Designing a minibinder against a nucleoside-diphosphate kinase

The site on this Bacillota nucleoside-diphosphate kinase posed a mixed chemical problem: methionines and aromatic rings lay close to charged and polar groups. A binder had to cover greasy surface without stranding those groups away from water.

Target sequence: MYYSFIMLKPDALERQLVLEIIERLKTNDIAIEILDYRLVNKELIFKHYAHVINEMGEVFKEMAAKAFVGKYVIPMIISSRDENIIANVRKAIGATDPSKAALGTIRSDLGNDSMEKAKLEHRSCENLIHASDSYESYLTESELWFGRDISQKYT

Starting design, a 68-residue minibinder: LTEAEQKAEAKKQAKKYQPGASSEELDSFVDDTYKEVEEKAKKSGKGGVTLDSLKDAIFVNSLYLPPQ

All structures and binding changes described here were computed predictions, not experimental observations. Each variant was made from the best design so far, and only improvements were carried forward.

The first variant changed binder glutamate 36 to glycine and proline 67 to asparagine. Glu36, in helix 2, had formed a salt bridge with target Lys119, while Pro67, in the tail, had rested against target Tyr49, Val52 and Phe60. The predicted result was a large regression from the starting design. The binder could not be placed reliably, so no contacts could explain the loss.

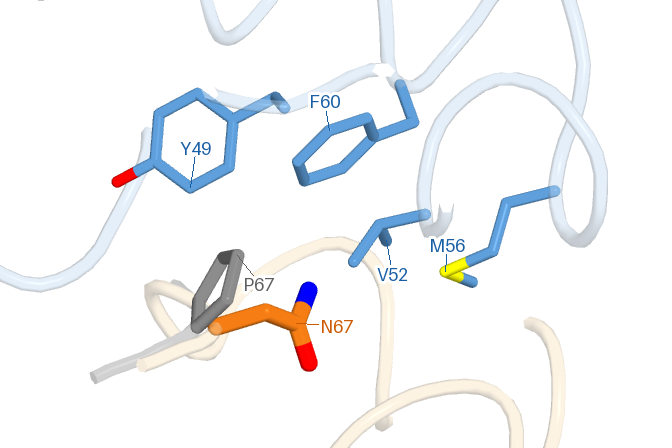
Proline 67 to asparagine, with the old side chain gray, the new one orange, and target Tyr49, Val52, Met56 and Phe60 blue. Each close-up shows one of several predicted models, with close polar atoms joined by dashes; some don't hold up in repeat predictions, and the text doesn't count them.

In the binder's tail, leucine 65 to lysine was paired with glutamine 68 to serine. Leu65 had touched target Thr96, Asp97 and Met115; Gln68 had met target Arg90 and hydrogen-bonded through its backbone to His130. Modelled in complex, this variant seemed a weaker binder. It sat differently, and neither new residue kept a stable contact. Either substitution could have unseated the tail.

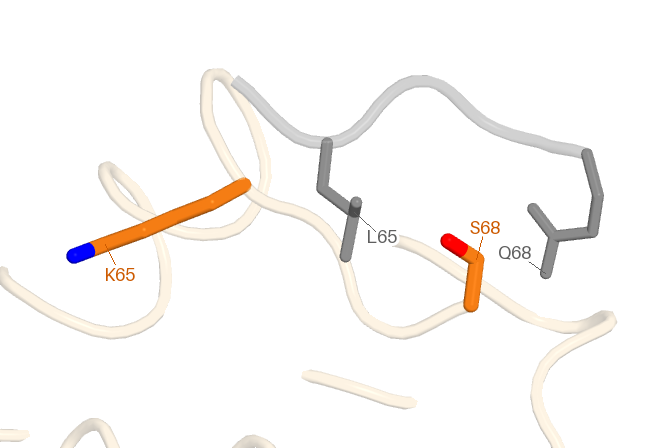
Glutamine 68 to serine and leucine 65 to lysine, with the old binder laid onto the new pose.

Binder glutamine 68 to asparagine shortened the same terminal residue, beside target Arg90 and His130. After this substitution the binder was predicted to bind tighter, and it became the best design so far. Asn68 only grazed its target neighbours, including Arg90, Arg107 and Ala131, while binder Gly20 gained a backbone hydrogen bond to target Asp133. The benefit may therefore have been indirect.

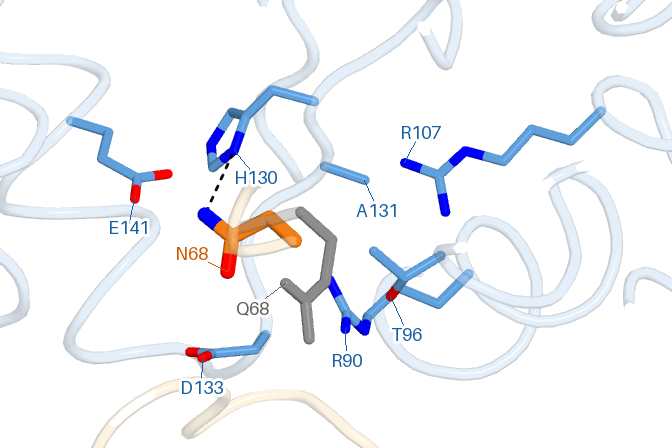
Glutamine 68 to asparagine, near target Arg90, Arg107, His130, Ala131 and Asp133.

Binder leucine 65 to tyrosine came with proline 67 to alanine. The leucine had lain against target Thr96, Asp97 and Met115, the proline against Tyr49, Val52 and Phe60. So edited, the binder was expected to bind less strongly. Tyr65 lost target Asp97, and Ala67 lost target Val52 but made backbone hydrogen bonds to Lys9 and Tyr49. Poorer fit or a floppier tail may have outweighed the added bonds.

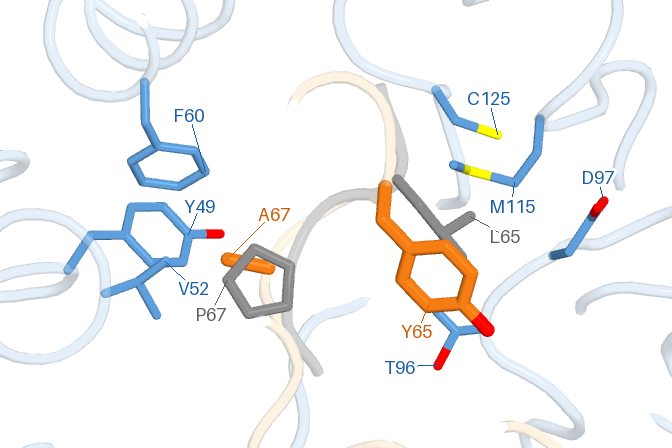
Proline 67 to alanine and leucine 65 to tyrosine, among target Tyr49, Phe60, Thr96 and Met115.

Binder valine 60 to glutamate altered a helix 3 residue with no lasting target contact. The prediction was an improvement on the best design so far, and the substitution was kept. Glu60 lay against target Lys119, and binder Pro19 reached target Val52. A negative charge near the lysine plausibly helped, although no salt bridge appeared.

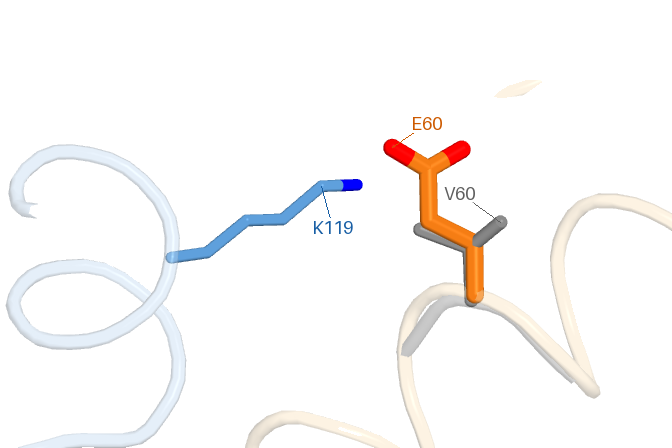
Valine 60 to glutamate, beside target Lys119.

Binder glutamate 25 to arginine was combined with phenylalanine 59 to alanine. Glu25, in helix 2, had touched target Ala95 and hydrogen-bonded to Thr96; Phe59, in helix 3, had covered target Met56. The modelled variant appeared to be a weaker binder. Arg25 retained only target Ala95, and Ala59 made no stable contact. Lost polar bonding, lost hydrophobic cover or both could have been responsible.

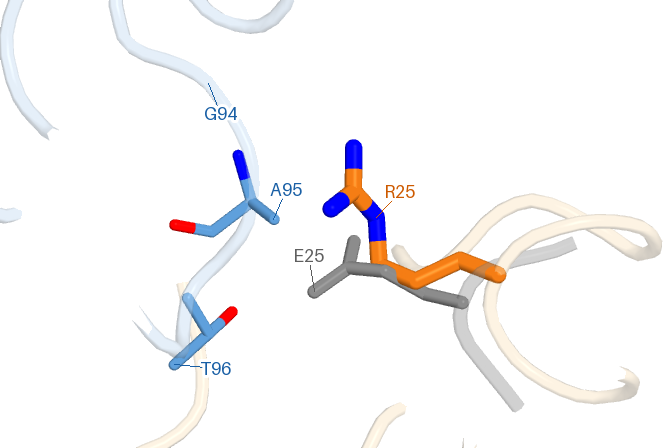
Glutamate 25 to arginine, by target Gly94, Ala95 and Thr96.

Binder glutamate 25 to glutamine removed the charge facing target Ala95 and Thr96. Afterwards the binder was predicted to bind about as before, and glutamate stayed. Gln25 merely brushed target Gly94 and Ala95, while binder Asn68 gained contacts with target Ala131 and Asp133. The hydrogen bonds to Thr96 were apparently dispensable here, or their loss was offset.

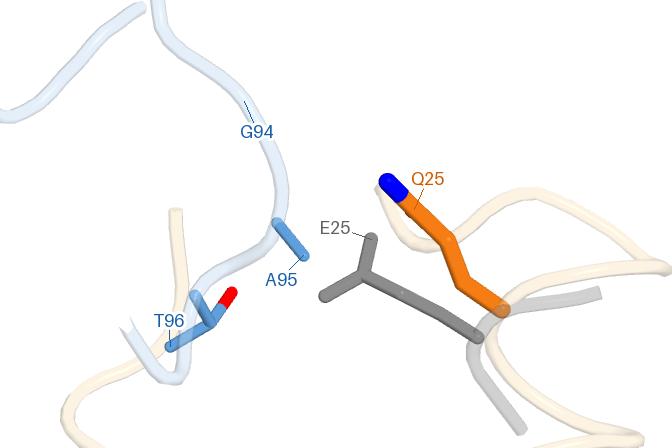
Glutamate 25 to glutamine, by target Gly94, Ala95 and Thr96.

In binder helix 2, aspartate 32 to tyrosine replaced the salt-bridge partner of target Lys100. With this change the binder was expected to bind about as strongly, so it was not adopted. Tyr32 leaned on target Met115, perhaps trading an exposed ion pair for hydrophobic contact of similar worth.

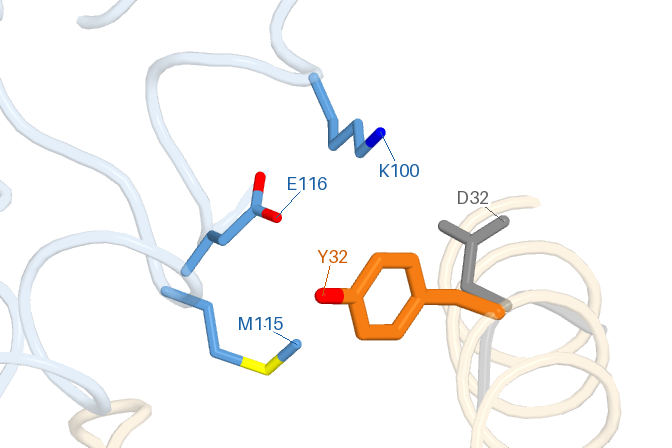
Aspartate 32 to tyrosine, with target Lys100, Met115 and Glu116.

In binder helix 1, lysine 16 to proline changed a residue resting against target Glu55. The computed result was essentially no change from the best design so far, which kept its lysine. Pro16 still touched Glu55, suggesting that this contact did not need a positive charge.

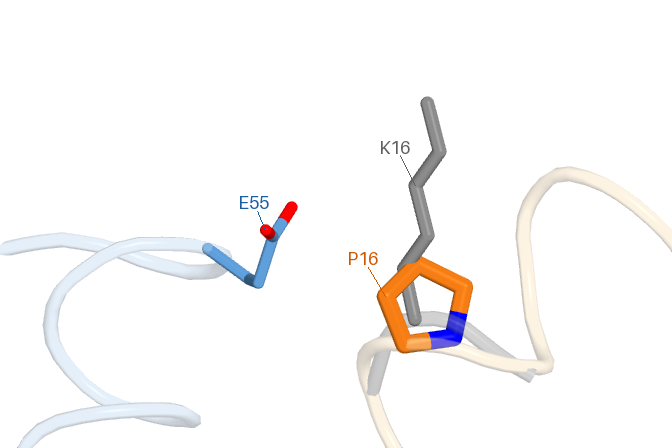
Lysine 16 to proline, beside target Glu55.

Binder serine 62 to alanine accompanied proline 66 to leucine. Ser62, in helix 3, had touched target Met56, and Pro66, in the tail, target Cys125. Modelled with the target, the variant seemed a stronger binder, and both substitutions were carried forward. Ala62 stayed on Met56. Leu66 nestled among target Tyr49, Phe60, Ala64, Phe68 and Ser124, its backbone hydrogen-bonding to Lys9 and Asn127. Binder Pro67 and Asn68 gained backbone bonds to target Tyr49 and Ala131, respectively. Filling an aromatic pocket was a plausible explanation, though neither substitution was tested alone.

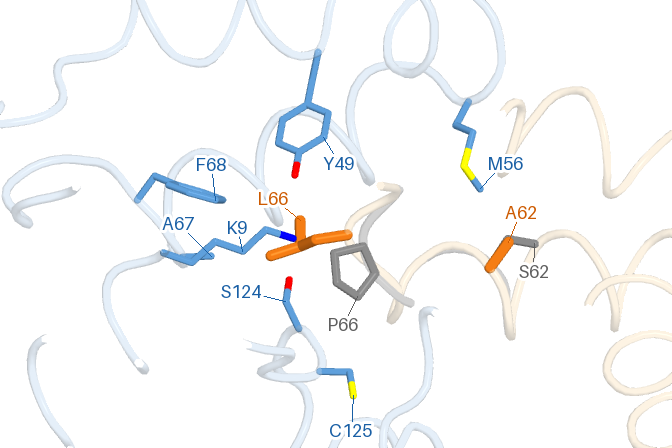
Proline 66 to leucine and serine 62 to alanine, among target Lys9, Tyr49, Met56, Phe68 and Cys125.

Binder glutamate 25 to valine was paired with asparagine 68 to threonine. Glu25 had hydrogen-bonded to target Thr96, and Asn68 by now to target Arg90, Arg107, Ala131 and Asp133. After these substitutions the binder was predicted to bind far more loosely. Val25 had no settled partner, and Thr68 only skimmed target Lys9, Thr96 and Asn127. Losing polar anchors at both places probably contributed.

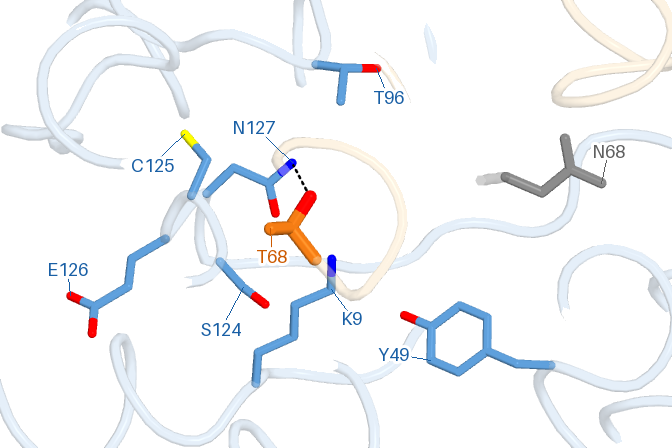
Asparagine 68 to threonine, with the old binder laid onto the new pose, near target Lys9, Thr96 and Asn127.

Binder phenylalanine 59 to leucine came with leucine 65 to alanine. Phe59 had covered target Met56, and Leu65 had spanned target Thr96, Asp97, Met115 and Cys125. Thus altered, the binder was expected to bind much less strongly. Leu59 still reached Met56, but Ala65 kept only Met115. This suggested a gap at position 65, although the two effects were not separated.

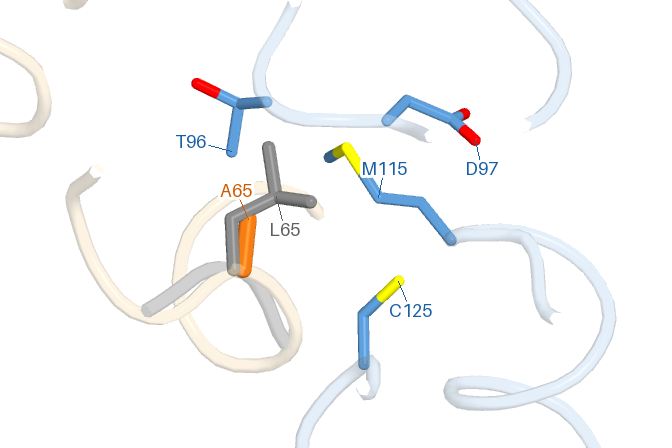
Leucine 65 to alanine, among target Thr96, Asp97, Met115 and Cys125.

Binder glutamate 25 to leucine replaced the side chain touching target Ala95 and bonding to Thr96. This was a predicted regression from the best design so far. Leu25 kept only Ala95, and binder Pro67 lost its hydrogen bond to target Tyr49. Since glutamine had been tolerated without the Thr96 bonds, polarity may have mattered more than those particular bonds.

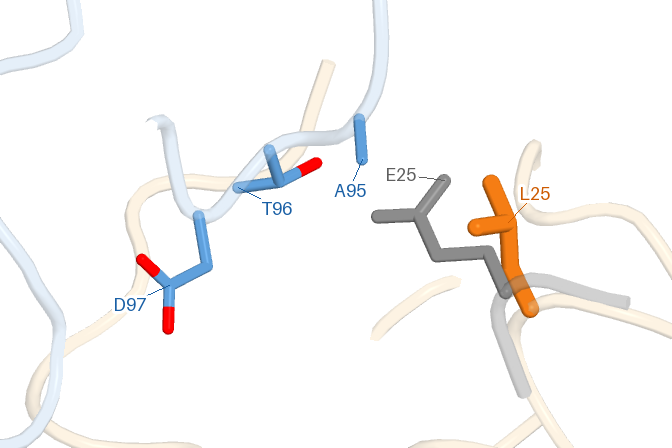
Glutamate 25 to leucine, by target Ala95, Thr96 and Asp97.

Binder leucine 65 to arginine put a charge where leucine had met target Thr96, Asp97, Met115 and Cys125. In the modelled complex, the variant seemed a far weaker binder. Arg65 retained Thr96 and Met115 but formed no salt bridge with Asp97, and binder Pro67 and Asn68 lost hydrogen bonds. The long, charged side chain probably fitted poorly and disturbed the rest of the tail.

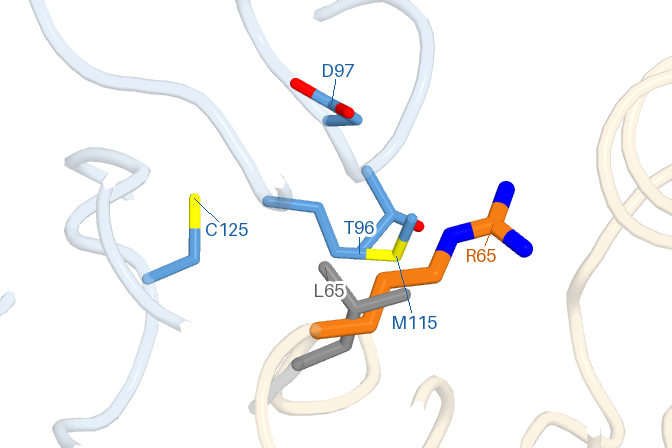
Leucine 65 to arginine, among target Thr96, Asp97, Met115 and Cys125.

Binder glutamate 36 to arginine was combined with leucine 66 to alanine. Glu36 had paired with target Lys119, and Leu66 had occupied the target's aromatic pocket. Afterwards the binder was predicted to bind more loosely. Arg36 formed a salt bridge with target Glu116 and binder Glu60 took over Lys119, while Ala66 touched only target Cys125. The emptied pocket was a plausible cause, but the charge reversal could not be excluded.

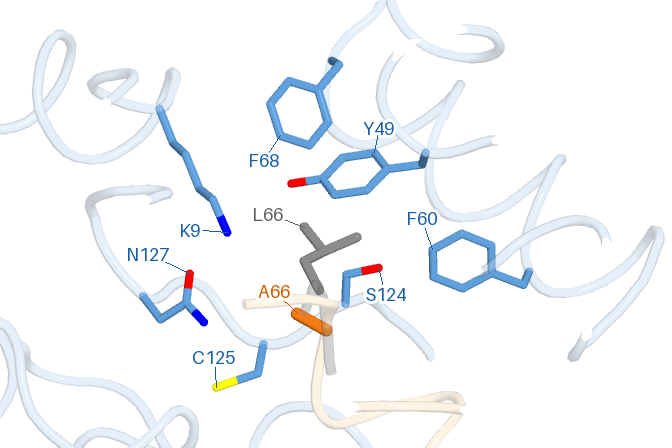
Leucine 66 to alanine, among target Tyr49, Phe60, Phe68, Ser124 and Cys125.

Binder alanine 21 to glycine accompanied tyrosine 64 to isoleucine. Ala21, in a loop, had grazed target Arg90; Tyr64, in helix 3, had contacted target Met63, Lys119 and His122 and shared a backbone hydrogen bond with Cys125. So edited, the binder was expected to bind much less strongly. Ile64 kept the backbone bond but exchanged target Met63 and His122 for Met115. Gly21 had no stable contact, and binder Glu25 lost its hold. The missing ring or a looser loop could have been the cause.

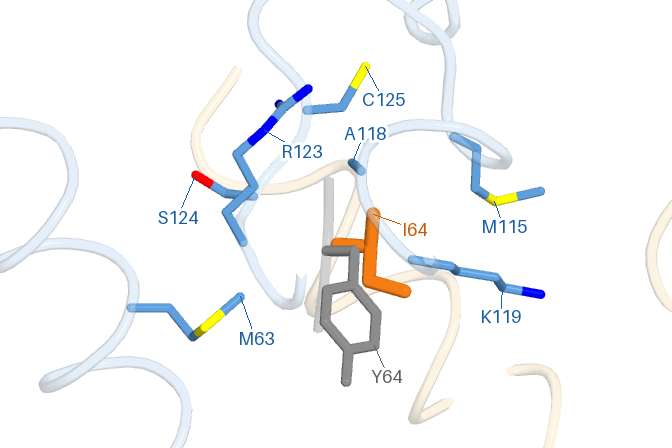
Tyrosine 64 to isoleucine, near target Met63, Met115, Lys119 and Cys125.

Binder glutamate 25 to isoleucine again replaced the partner of target Ala95 and Thr96. The computed outcome was a regression from the best design so far. As with leucine, only the Ala95 contact remained, and binder Pro67 lost its bond to target Tyr49. A hydrocarbon side chain presumably suited this polar loop poorly.

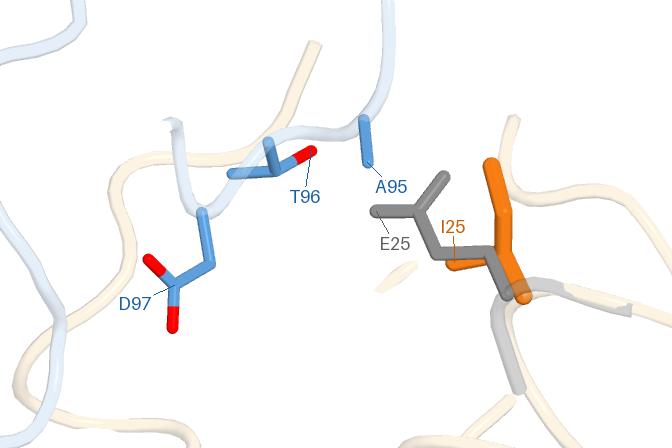
Glutamate 25 to isoleucine, by target Ala95, Thr96 and Asp97.

Binder glutamate 36 to aspartate shortened the acid paired with target Lys119. Modelled in complex, the variant seemed about the same as a binder and was not kept. Asp36 made no lasting contact, while binder Glu60 settled against Lys119. The salt bridge therefore appeared nonessential, perhaps because another acid was nearby.

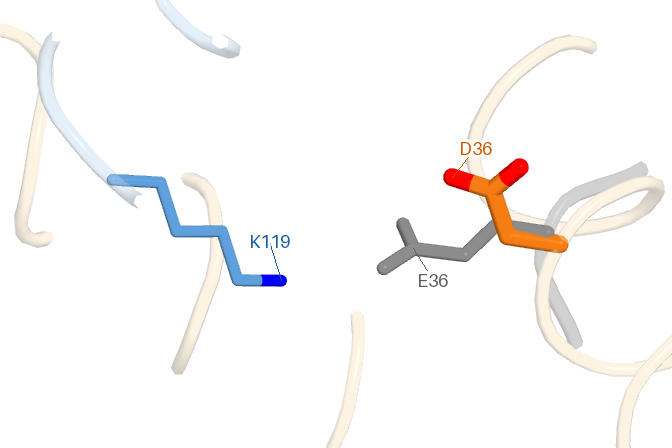
Glutamate 36 to aspartate, with target Lys119.

The best design overall carried valine 60 to glutamate, serine 62 to alanine, proline 66 to leucine and glutamine 68 to asparagine. It was predicted to bind far better than the starting design, with a confidently modelled interface.

Final sequence: LTEAEQKAEAKKQAKKYQPGASSEELDSFVDDTYKEVEEKAKKSGKGGVTLDSLKDAIFENALYLLPN

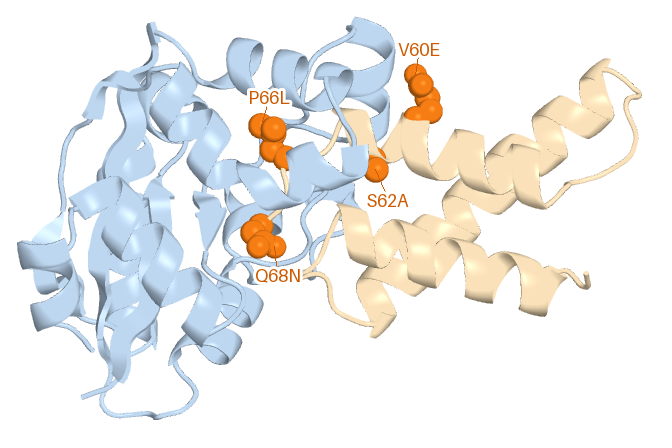
The whole final complex, with the target pale blue, the binder pale orange and the side chains that differ from the start as orange spheres.

The predictions favored an interface carried by the end of binder helix 3 and the tail. Binder Phe59, Ala62 and Leu63 covered target Met56, and Tyr64 lay against target Met63 and His122. In the tail, they favored leucine at 65 against target Thr96 and Met115, leucine at 66 in the aromatic pocket, proline at 67 against target Tyr49 and Phe60, and a short amide at 68 near target Arg90 and Asp133. Support for the choices at 59, 62, 64, 66 and 67 came only from paired substitutions, and 63 was never varied.

Elsewhere on the binder, the predictions favored glutamate or glutamine at 25 and an acid at 60 near target Lys119, while positions 16, 32 and 36 each tolerated the single substitution tried there. They argued against hydrophobic branched side chains at 25 and arginine at 65, and, less certainly, against trimming either tail leucine to alanine.